# Tuning a nanobody against a DUF1902 protein

The site on this DUF1902 domain-containing protein from Alcaligenaceae mixed acidic side chains with hydrophobic ones, spread over helix, strand and loop. A binder had to cover the greasy surface without stranding nearby carboxylates, which are costly to strip of water unless they receive a polar partner. All structures and outcomes here came from computational prediction, not from experiment.

Target: MYRVGLPFWKQVARAGLRVSFRVDVSYDKEAQVYLATSPDLKGFIVEAASMDELAREANEVVCMLMETKLHSSKAKAEPIYHHIGAAVASA

Starting nanobody (VHH): QVQLQESGGGLVQAGGSLRLSCAVSGIDSSSASMYWYRQAPGKQRELVAIIGKYHYKDYADSAKGRFTISRDNTKNTVYLQMDNLKPEDTAVYYCNAVYRGSNYWGQGTQVTVSS

Co-folded model of the target and the binder:
């Protein structure tokens, strides 16, 4: 898949081809929420209490951003998730 | 139905402050992810700040340290406090709500920062 932010990515997406974007996921222990941001898609910020909710909210935010950036409600972009800063507990 | 109405924009000198308001009707603002966007002439609309359903807050790099997003549930209103304003902050500011698979936009409020 062609990555958001590469040359002509908007034209690729407007042509109906699927594009991808990286998503960095961390967990905020104080607020008890997952946070998702993207180095590729500016304006992508999602807060959710579970990963299932995160995935649903991410889809809504992606659709909104594609509509505002491309003037297209049908452009498809796929998140590629990375978990960052996650604590790995041995106990 | 769901309506968002921005207010509080205006003309201000560099270094000054403004507080934008987004009055929400038709839903509880705490049930939606609430965003502030801005669009300067000739530029694409860009994210400024988010306040999530669980009160997480985040900001674009251009806004960090200067802008503060908040929510007052008793008034069903989301605020953007903008401090230390710069001419490059000049834009139309939009409130946006993401709720149940749809997004809703206000009309925008003009912020003009003069040197």
């Amino acid at each position: 898949m062609y990555r958001v932010g590469l040359p002509f990515w908007k034209q690729v997406a407007r042509a109906g081809l699927r594009v991808s974007f990286r998503v960095d996921v961390s967990y905020d222990k104080e607020a008890q929420v997952y946070l998702a941001t993207s180095p590729d898609l500016k304006g992508f910020i999602v807060e959710a209490a579970s990963m299932d909710e995160l995935a649903r909210e991410a889809n809504e935010v992606v659709c909104m951003l594609m509509e505002t950036k491309l003037h297209s409600s049908k452009a498809k972009a796929e998140p590629i998730y990375h978990h960052i800063g996650a604590a790995v507990a041995s106990a | 139905q769901v309506q968002l109405q921005e207010s509080g924009g205006g003309l201000v000198q560099a270094g000054g402050s403004l507080r934008l308001s987004c009055a929400v009707s038709g839903i509880d603002s705490s049930s939606a992810s609430m965003y502030w966007y801005r669009q300067a002439p000739g530029k694409q609309r860009e994210l400024v700040a988010i306040i999530g359903k669980y009160h997480y807050k985040d900001y674009a790099d251009s806004a960090k340290g200067r802008f503060t997003i908040s929510r007052d549930n008793t008034k069903n209103t989301v605020y953007l406090q903008m401090d230390n304003l710069k001419p490059e902050d000049t834009a139309v500011y939009y409130c946006n709500a993401v709720y149940r698979g749809s997004n809703y936009w206000g009309q925008g409020t003009q912020v003009t920062v003069s040197s």

Numbering is sequential along each chain and follows no antibody scheme. Every mutation was in the binder, and each mutant was compared with the parent, the best design up to that point.

At the start, the binder's CDR2 loop lay against the target strand carrying Glu47. CDR1 hydrogen-bonded to target Ile45 and Glu57, while CDR3 and framework residues covered the helical surface around target Glu60, Met64 and Leu65.

## 1. K53F

Predicted affinity fell with K53F. In the parent, this CDR2 lysine formed salt bridges with target Glu53 and Glu57, and its backbone hydrogen-bonded to target Glu47. The mutant could not be placed reliably on the target. Phenylalanine has no charge to offer the glutamates, a likely reason for the decline, and Lys53 stayed.

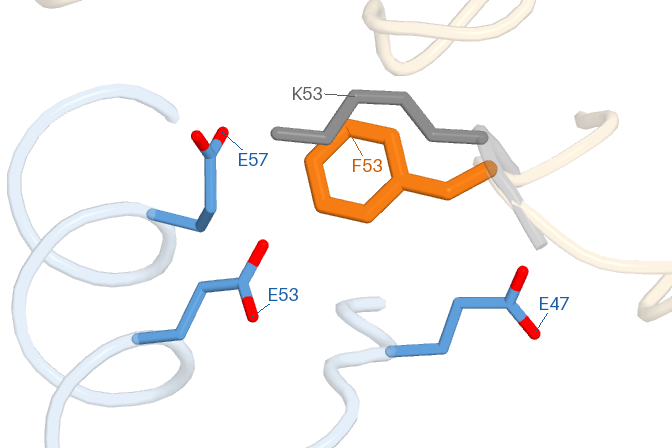
K53F near target Glu47, Glu53 and Glu57, with the old side chain gray, the new one orange and target residues blue. Each close-up shows one of several predicted models, with close polar atoms joined by dashes; some don't hold up in repeat predictions, and the text doesn't count them.

## 2. Y56I

Y56I left computed binding about level. The binder's Tyr56, in CDR2, had rested against target Leu35 and Glu47. Isoleucine reached target Val33 instead of Leu35 and kept both the contact and the backbone hydrogen bond with Glu47. One hydrophobic contact apparently substituted for another, and the parent was retained.

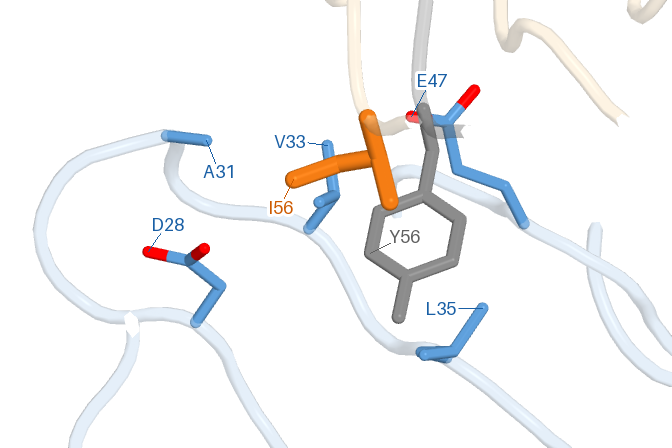
Y56I with target Asp28, Ala31, Val33, Leu35 and Glu47.

## 3. H55K

With H55K, predicted affinity hardly moved, and the mutation was not kept. Histidine and lysine at this CDR2 position each only grazed target Glu47. The added positive charge found no salt bridge, acidic though the neighborhood was.

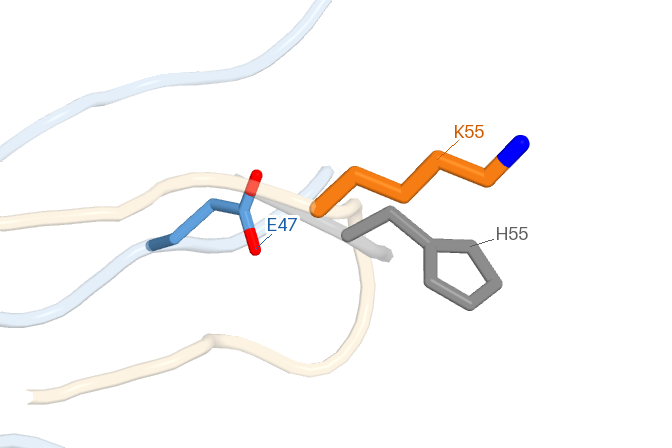
H55K beside target Glu47.

## 4. K53M

Computed binding went down for K53M. Methionine resembles lysine in length and flexibility but lacks the ammonium group that had paired with target Glu53 and Glu57. No dependable binding geometry emerged, suggesting that a similar shape could not replace the charge. The parent kept its lysine.

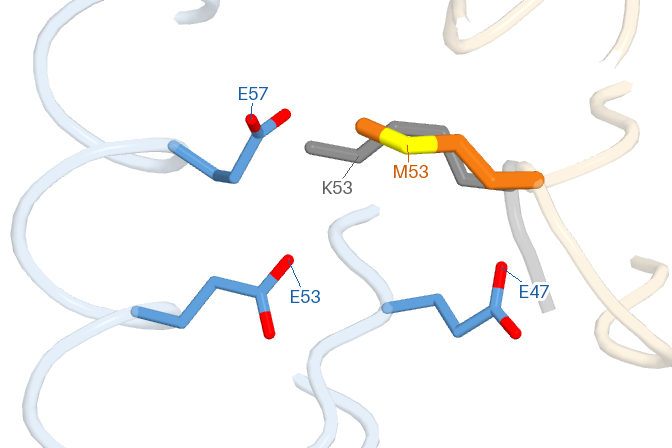
K53M laid onto the parent's pose, with target Glu47, Glu53 and Glu57.

## 5. N103S

N103S raised predicted affinity and became the new parent. Asparagine at this CDR3 position had leaned on target Met64. Serine sat against target Glu60 instead and hydrogen-bonded to it through the binder's backbone. The smaller side chain may have let the main chain approach the helix more closely.

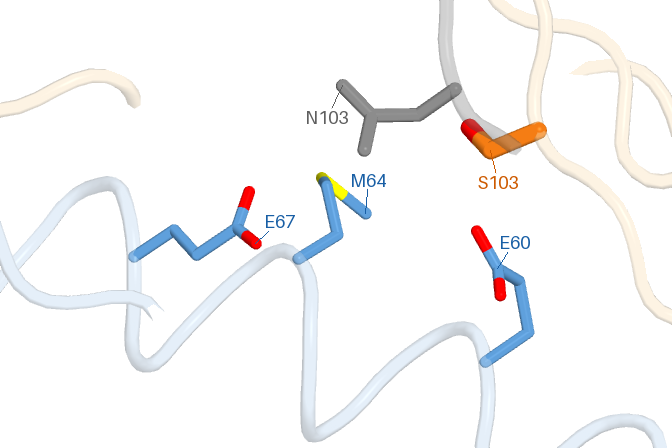
N103S with target Glu60, Met64 and Glu67.

## 6. S33Y

Computed binding went up sharply with S33Y, which was carried forward. In the parent, this CDR1 serine only brushed target Glu47 and Glu57. Tyrosine lay against target Ile45, Val46, Glu47, Glu57 and Val61, and hydrogen-bonded to Glu57 and the backbone of Glu47. It probably suited this spot because its ring filled space between strand and helix while still carrying a polar group.

The pose shifted as well. The binder's Tyr35 moved its hydrogen bond from the backbone of target Ile45 to that of Gly43, and binder Tyr37 gained contact with target Thr68. Binder Ile50 left target Ile45, and Lys53 gave up its salt bridge to target Glu53.

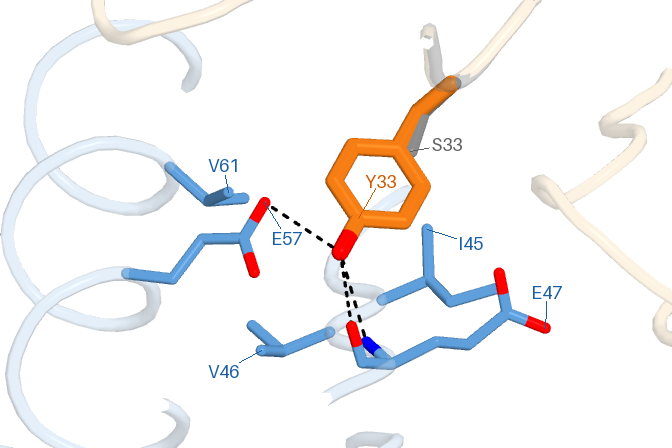
S33Y, with the old binder laid onto the new pose, among target Ile45, Val46, Glu47, Glu57 and Val61.

## 7. Y35E

Y35E caused a large fall in predicted affinity and was discarded. This CDR1 tyrosine had covered target Gly43 and hydrogen-bonded to its backbone, whereas glutamate made no lasting contact. Binder Tyr33 and Tyr37 also lost touch with target Val61 and Thr68, respectively, although binder His55 gained a hydrogen bond to target Asp28. Losing the ring and adding negative charge near an acidic surface could both have contributed.

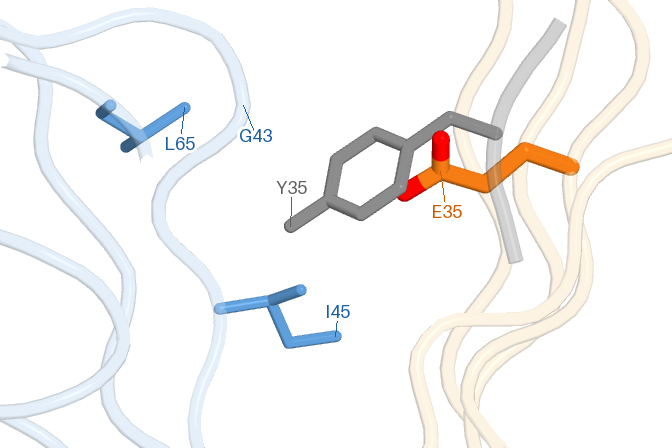
Y35E with target Gly43, Ile45 and Leu65.

## 8. K53N

Predicted affinity fell when K53N was introduced. Asparagine preserved the hydrogen bond from the binder's backbone to target Glu47, but lost lysine's other contacts with that residue and the salt bridge to target Glu57. A short, neutral amide seemed a poor substitute for a long cation, so Lys53 remained.

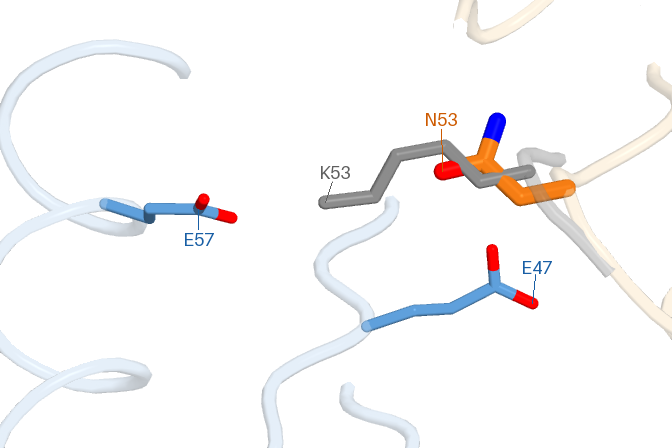
K53N with target Glu47 and Glu57.

## 9. Y35V/G101V/S102A

For Y35V/G101V/S102A, computed binding went down steeply, and none of the mutations was kept. In the parent, Tyr35 engaged target Gly43, while in CDR3 the backbone of Gly101 hydrogen-bonded to target Glu60 and Ser102 skimmed target Met64. The mutant's placement was too uncertain to assign contacts. Removing the ring or restricting the flexible glycine might have done the damage, but the effects could not be separated.

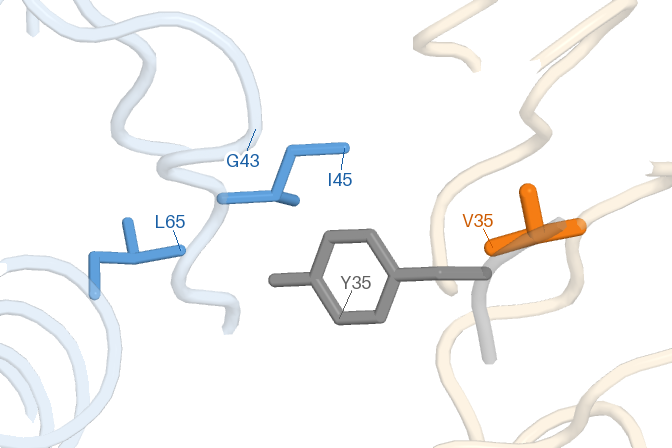
Y35V with target Gly43, Ile45 and Leu65.

## 10. Y33D/I50M/G52D

Y33D/I50M/G52D lowered predicted affinity greatly and was set aside. The binder's Tyr33 had spanned strand and helix; in CDR2, Ile50 had touched target Gly43, and Gly52 had lain at the fringe of target Ile45 and Glu47. No trustworthy complex was predicted for the mutant. Adding aspartates near target glutamates while removing a well-seated ring was a plausible cause, though no single mutation could be blamed.

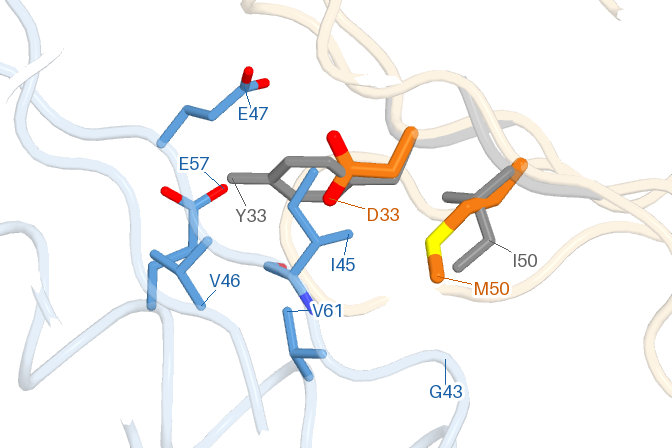
Y33D and I50M laid onto the parent's pose, with target Gly43, Ile45, Val46, Glu47, Glu57 and Val61.

## 11. Y54W

Y54W made little difference to computed binding, so the parent stood. This CDR2 tyrosine had contacted target Ala31, Val33 and Glu47. Tryptophan lost Ala31, kept the others and added a hydrogen bond from its backbone to Glu47. Elsewhere, binder Asp61 gained a salt bridge with target Lys42, while binder Tyr35 let go of target Gly43. The gains and losses seemed to cancel.

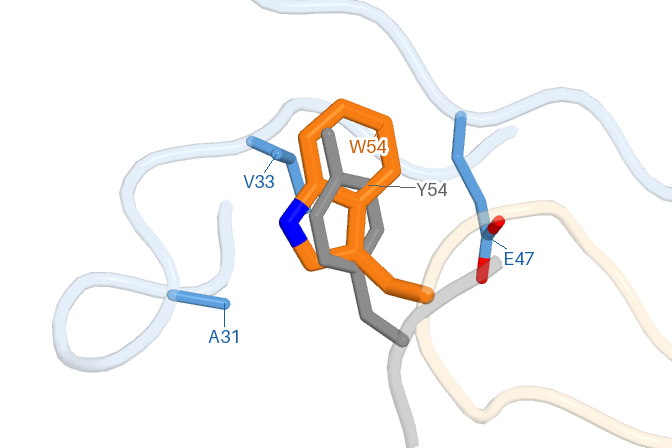
Y54W with target Ala31, Val33 and Glu47.

## 12. Y56F

Predicted affinity held steady with Y56F, which was not adopted. The parent's Tyr56 now lay on target Leu35, Thr37 and Ile45. Phenylalanine kept Leu35 and Ile45, traded Thr37 for target Asp28 and Glu47, and hydrogen-bonded to Glu47 through its backbone. Binder Tyr35 moved from target Gly43 to Leu65. The hydroxyl at position 56 appeared dispensable.

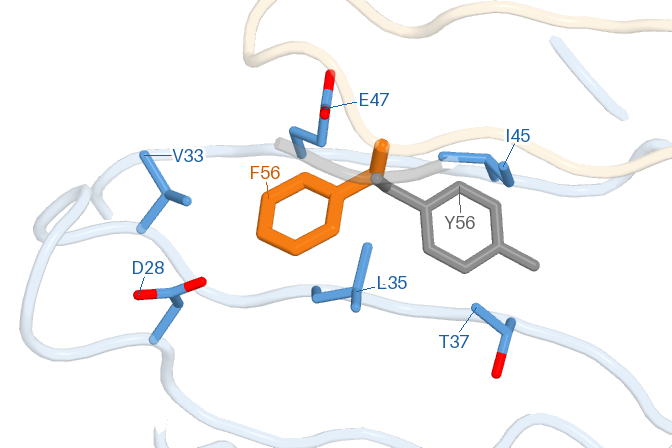
Y56F with target Asp28, Val33, Leu35, Thr37, Ile45 and Glu47.

## 13. Y35F

Computed binding was essentially unchanged by Y35F, and tyrosine stayed. Phenylalanine could not hydrogen-bond to the backbone of target Gly43, but it still covered that residue and also reached target Ile45. Binder Trp105 lost contact with target Thr68. Taken with the glutamate result, this suggested that the ring mattered more than its hydroxyl.

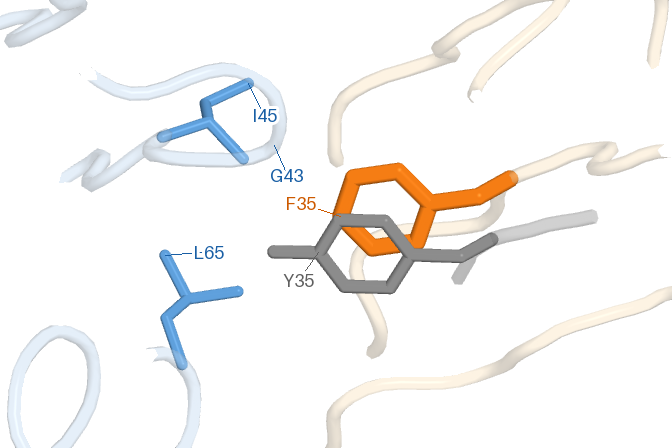
Y35F with target Gly43, Ile45 and Leu65.

## 14. S102F

S102F neither raised nor lowered predicted affinity appreciably and was dropped. Like serine, phenylalanine at this CDR3 position made only glancing contact with target Met64. A hydrophobic ring helps mainly when it is buried, and this one apparently found little to cover.

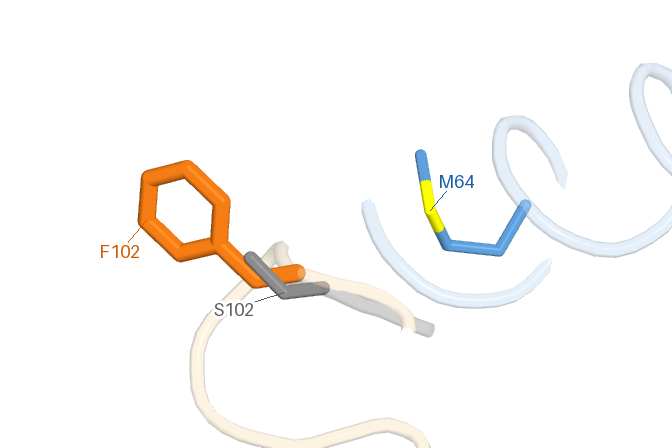
S102F beside target Met64.

## 15. S102R

After S102R, computed binding stayed much the same. Arginine also just skimmed target Met64 and formed no salt bridge, while binder His55 picked up a contact with target Ala31. Position 102 seemed too peripheral for bulk or charge to matter, and serine was retained.

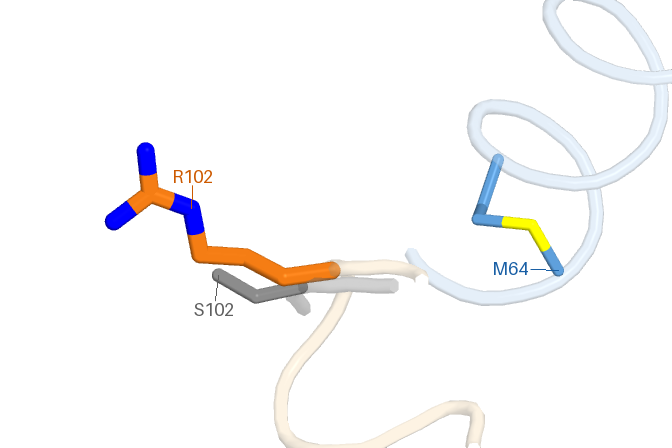
S102R beside target Met64.

## 16. K53Y

Predicted affinity fell heavily with K53Y, which was rejected. Tyrosine touched target Glu47 and Glu57 and kept the hydrogen bond from its own backbone to Glu47. However, a neutral hydrogen bond replaced the Glu57 salt bridge, and the bond to the target's Glu47 backbone disappeared. Binder Tyr33 also lost its nonpolar contacts with target Ile45 and Glu47, and new backbone hydrogen bonds from binder Tyr54 and Tyr56 did not compensate. Every replacement for Lys53 had removed the positive charge, the likeliest shared cause of their declines.

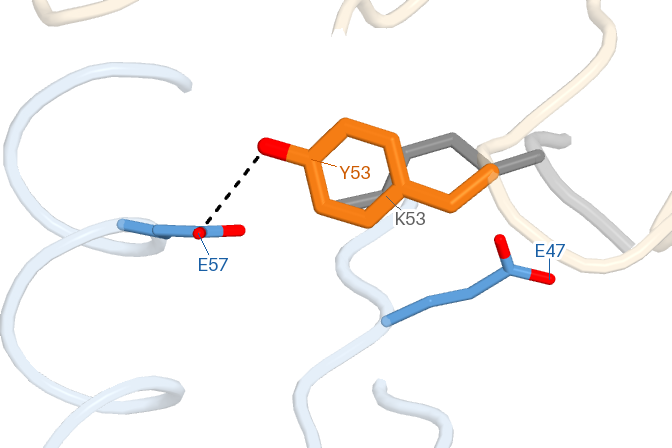
K53Y with target Glu47 and Glu57.

## 17. D28L/Y56H/V98L

Computed binding went up with D28L/Y56H/V98L, and all three mutations were kept. Binder position 28, in CDR1, had no persistent target contact as either aspartate or leucine. His56 retained tyrosine's contacts with target Leu35 and Ile45, left Thr37, and added hydrogen bonds to target Asp28 and Glu47. In CDR3, Leu98 reached target Val61 as well as Met64, which valine had already touched. Binder Tyr35 gained contact with target Met64 and lost its hydrogen bond to Gly43.

Histidine may have suited the carboxylates, and leucine the hydrophobic helix face, while removing the binder's aspartate could have eased long-range repulsion. None of these mutations was tested alone, so the credit belonged to the set.

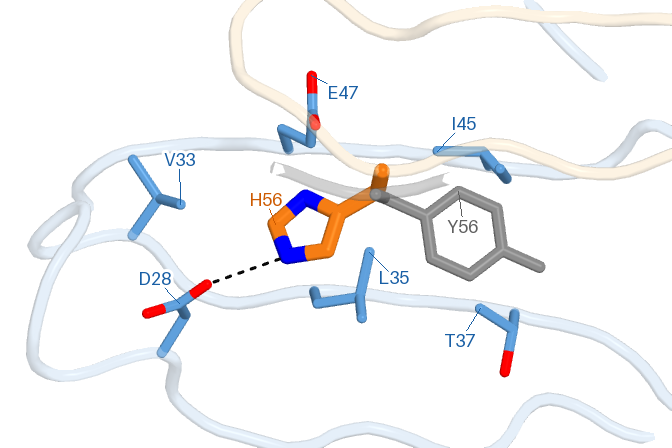
Y56H with target Asp28, Val33, Leu35, Thr37, Ile45 and Glu47.

## What this target wants from a binder

The best design carried D28L/S33Y/Y56H/V98L/N103S. Its predicted affinity was far above that of the starting nanobody, and its interface was modelled with confidence.

Final sequence: QVQLQESGGGLVQAGGSLRLSCAVSGILSSSAYMYWYRQAPGKQRELVAIIGKYHHKDYADSAKGRFTISRDNTKNTVYLQMDNLKPEDTAVYYCNALYRGSSYWGQGTQVTVSS

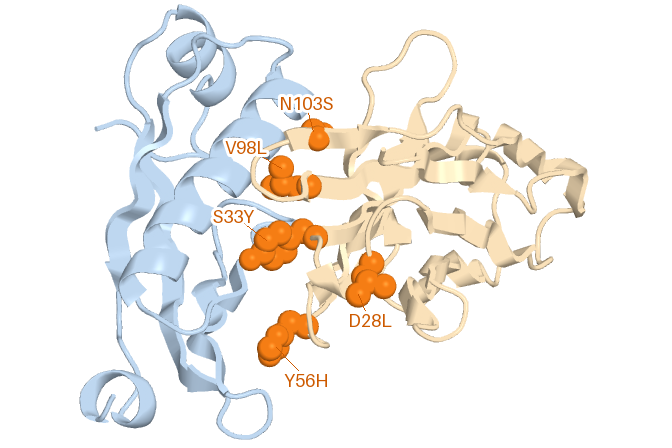
The final complex, with the target pale blue, the binder pale orange and side chains that differ from the start as orange spheres.

The predictions favored a binder anchored by Tyr33 and Lys53. Tyr33 supplied a ring against target Val46 and Val61, plus hydrogen bonds to Glu57 and the Glu47 backbone. Lys53 supplied a long, positive side chain for target Glu57. Around them, the CDR2 backbone hydrogen-bonded to target Glu47, and binder Tyr54 covered target Ala31 and Val33.

Binder position 35 favored an aromatic ring, with or without a hydroxyl, and position 103 did better with serine than asparagine. The best combination also placed histidine at 56, against target Asp28 and Glu47, and leucine at 98, against target Val61 and Met64.

The predictions argued against neutral replacements for Lys53, glutamate at binder position 35 and, less certainly, aspartates at 33 and 52. Extra bulk at 54 or 102 and positive charge at 55 or 102 brought no computed gain. Overall, they favored side chains that covered hydrophobic surface while giving the neighboring carboxylates a well-placed partner.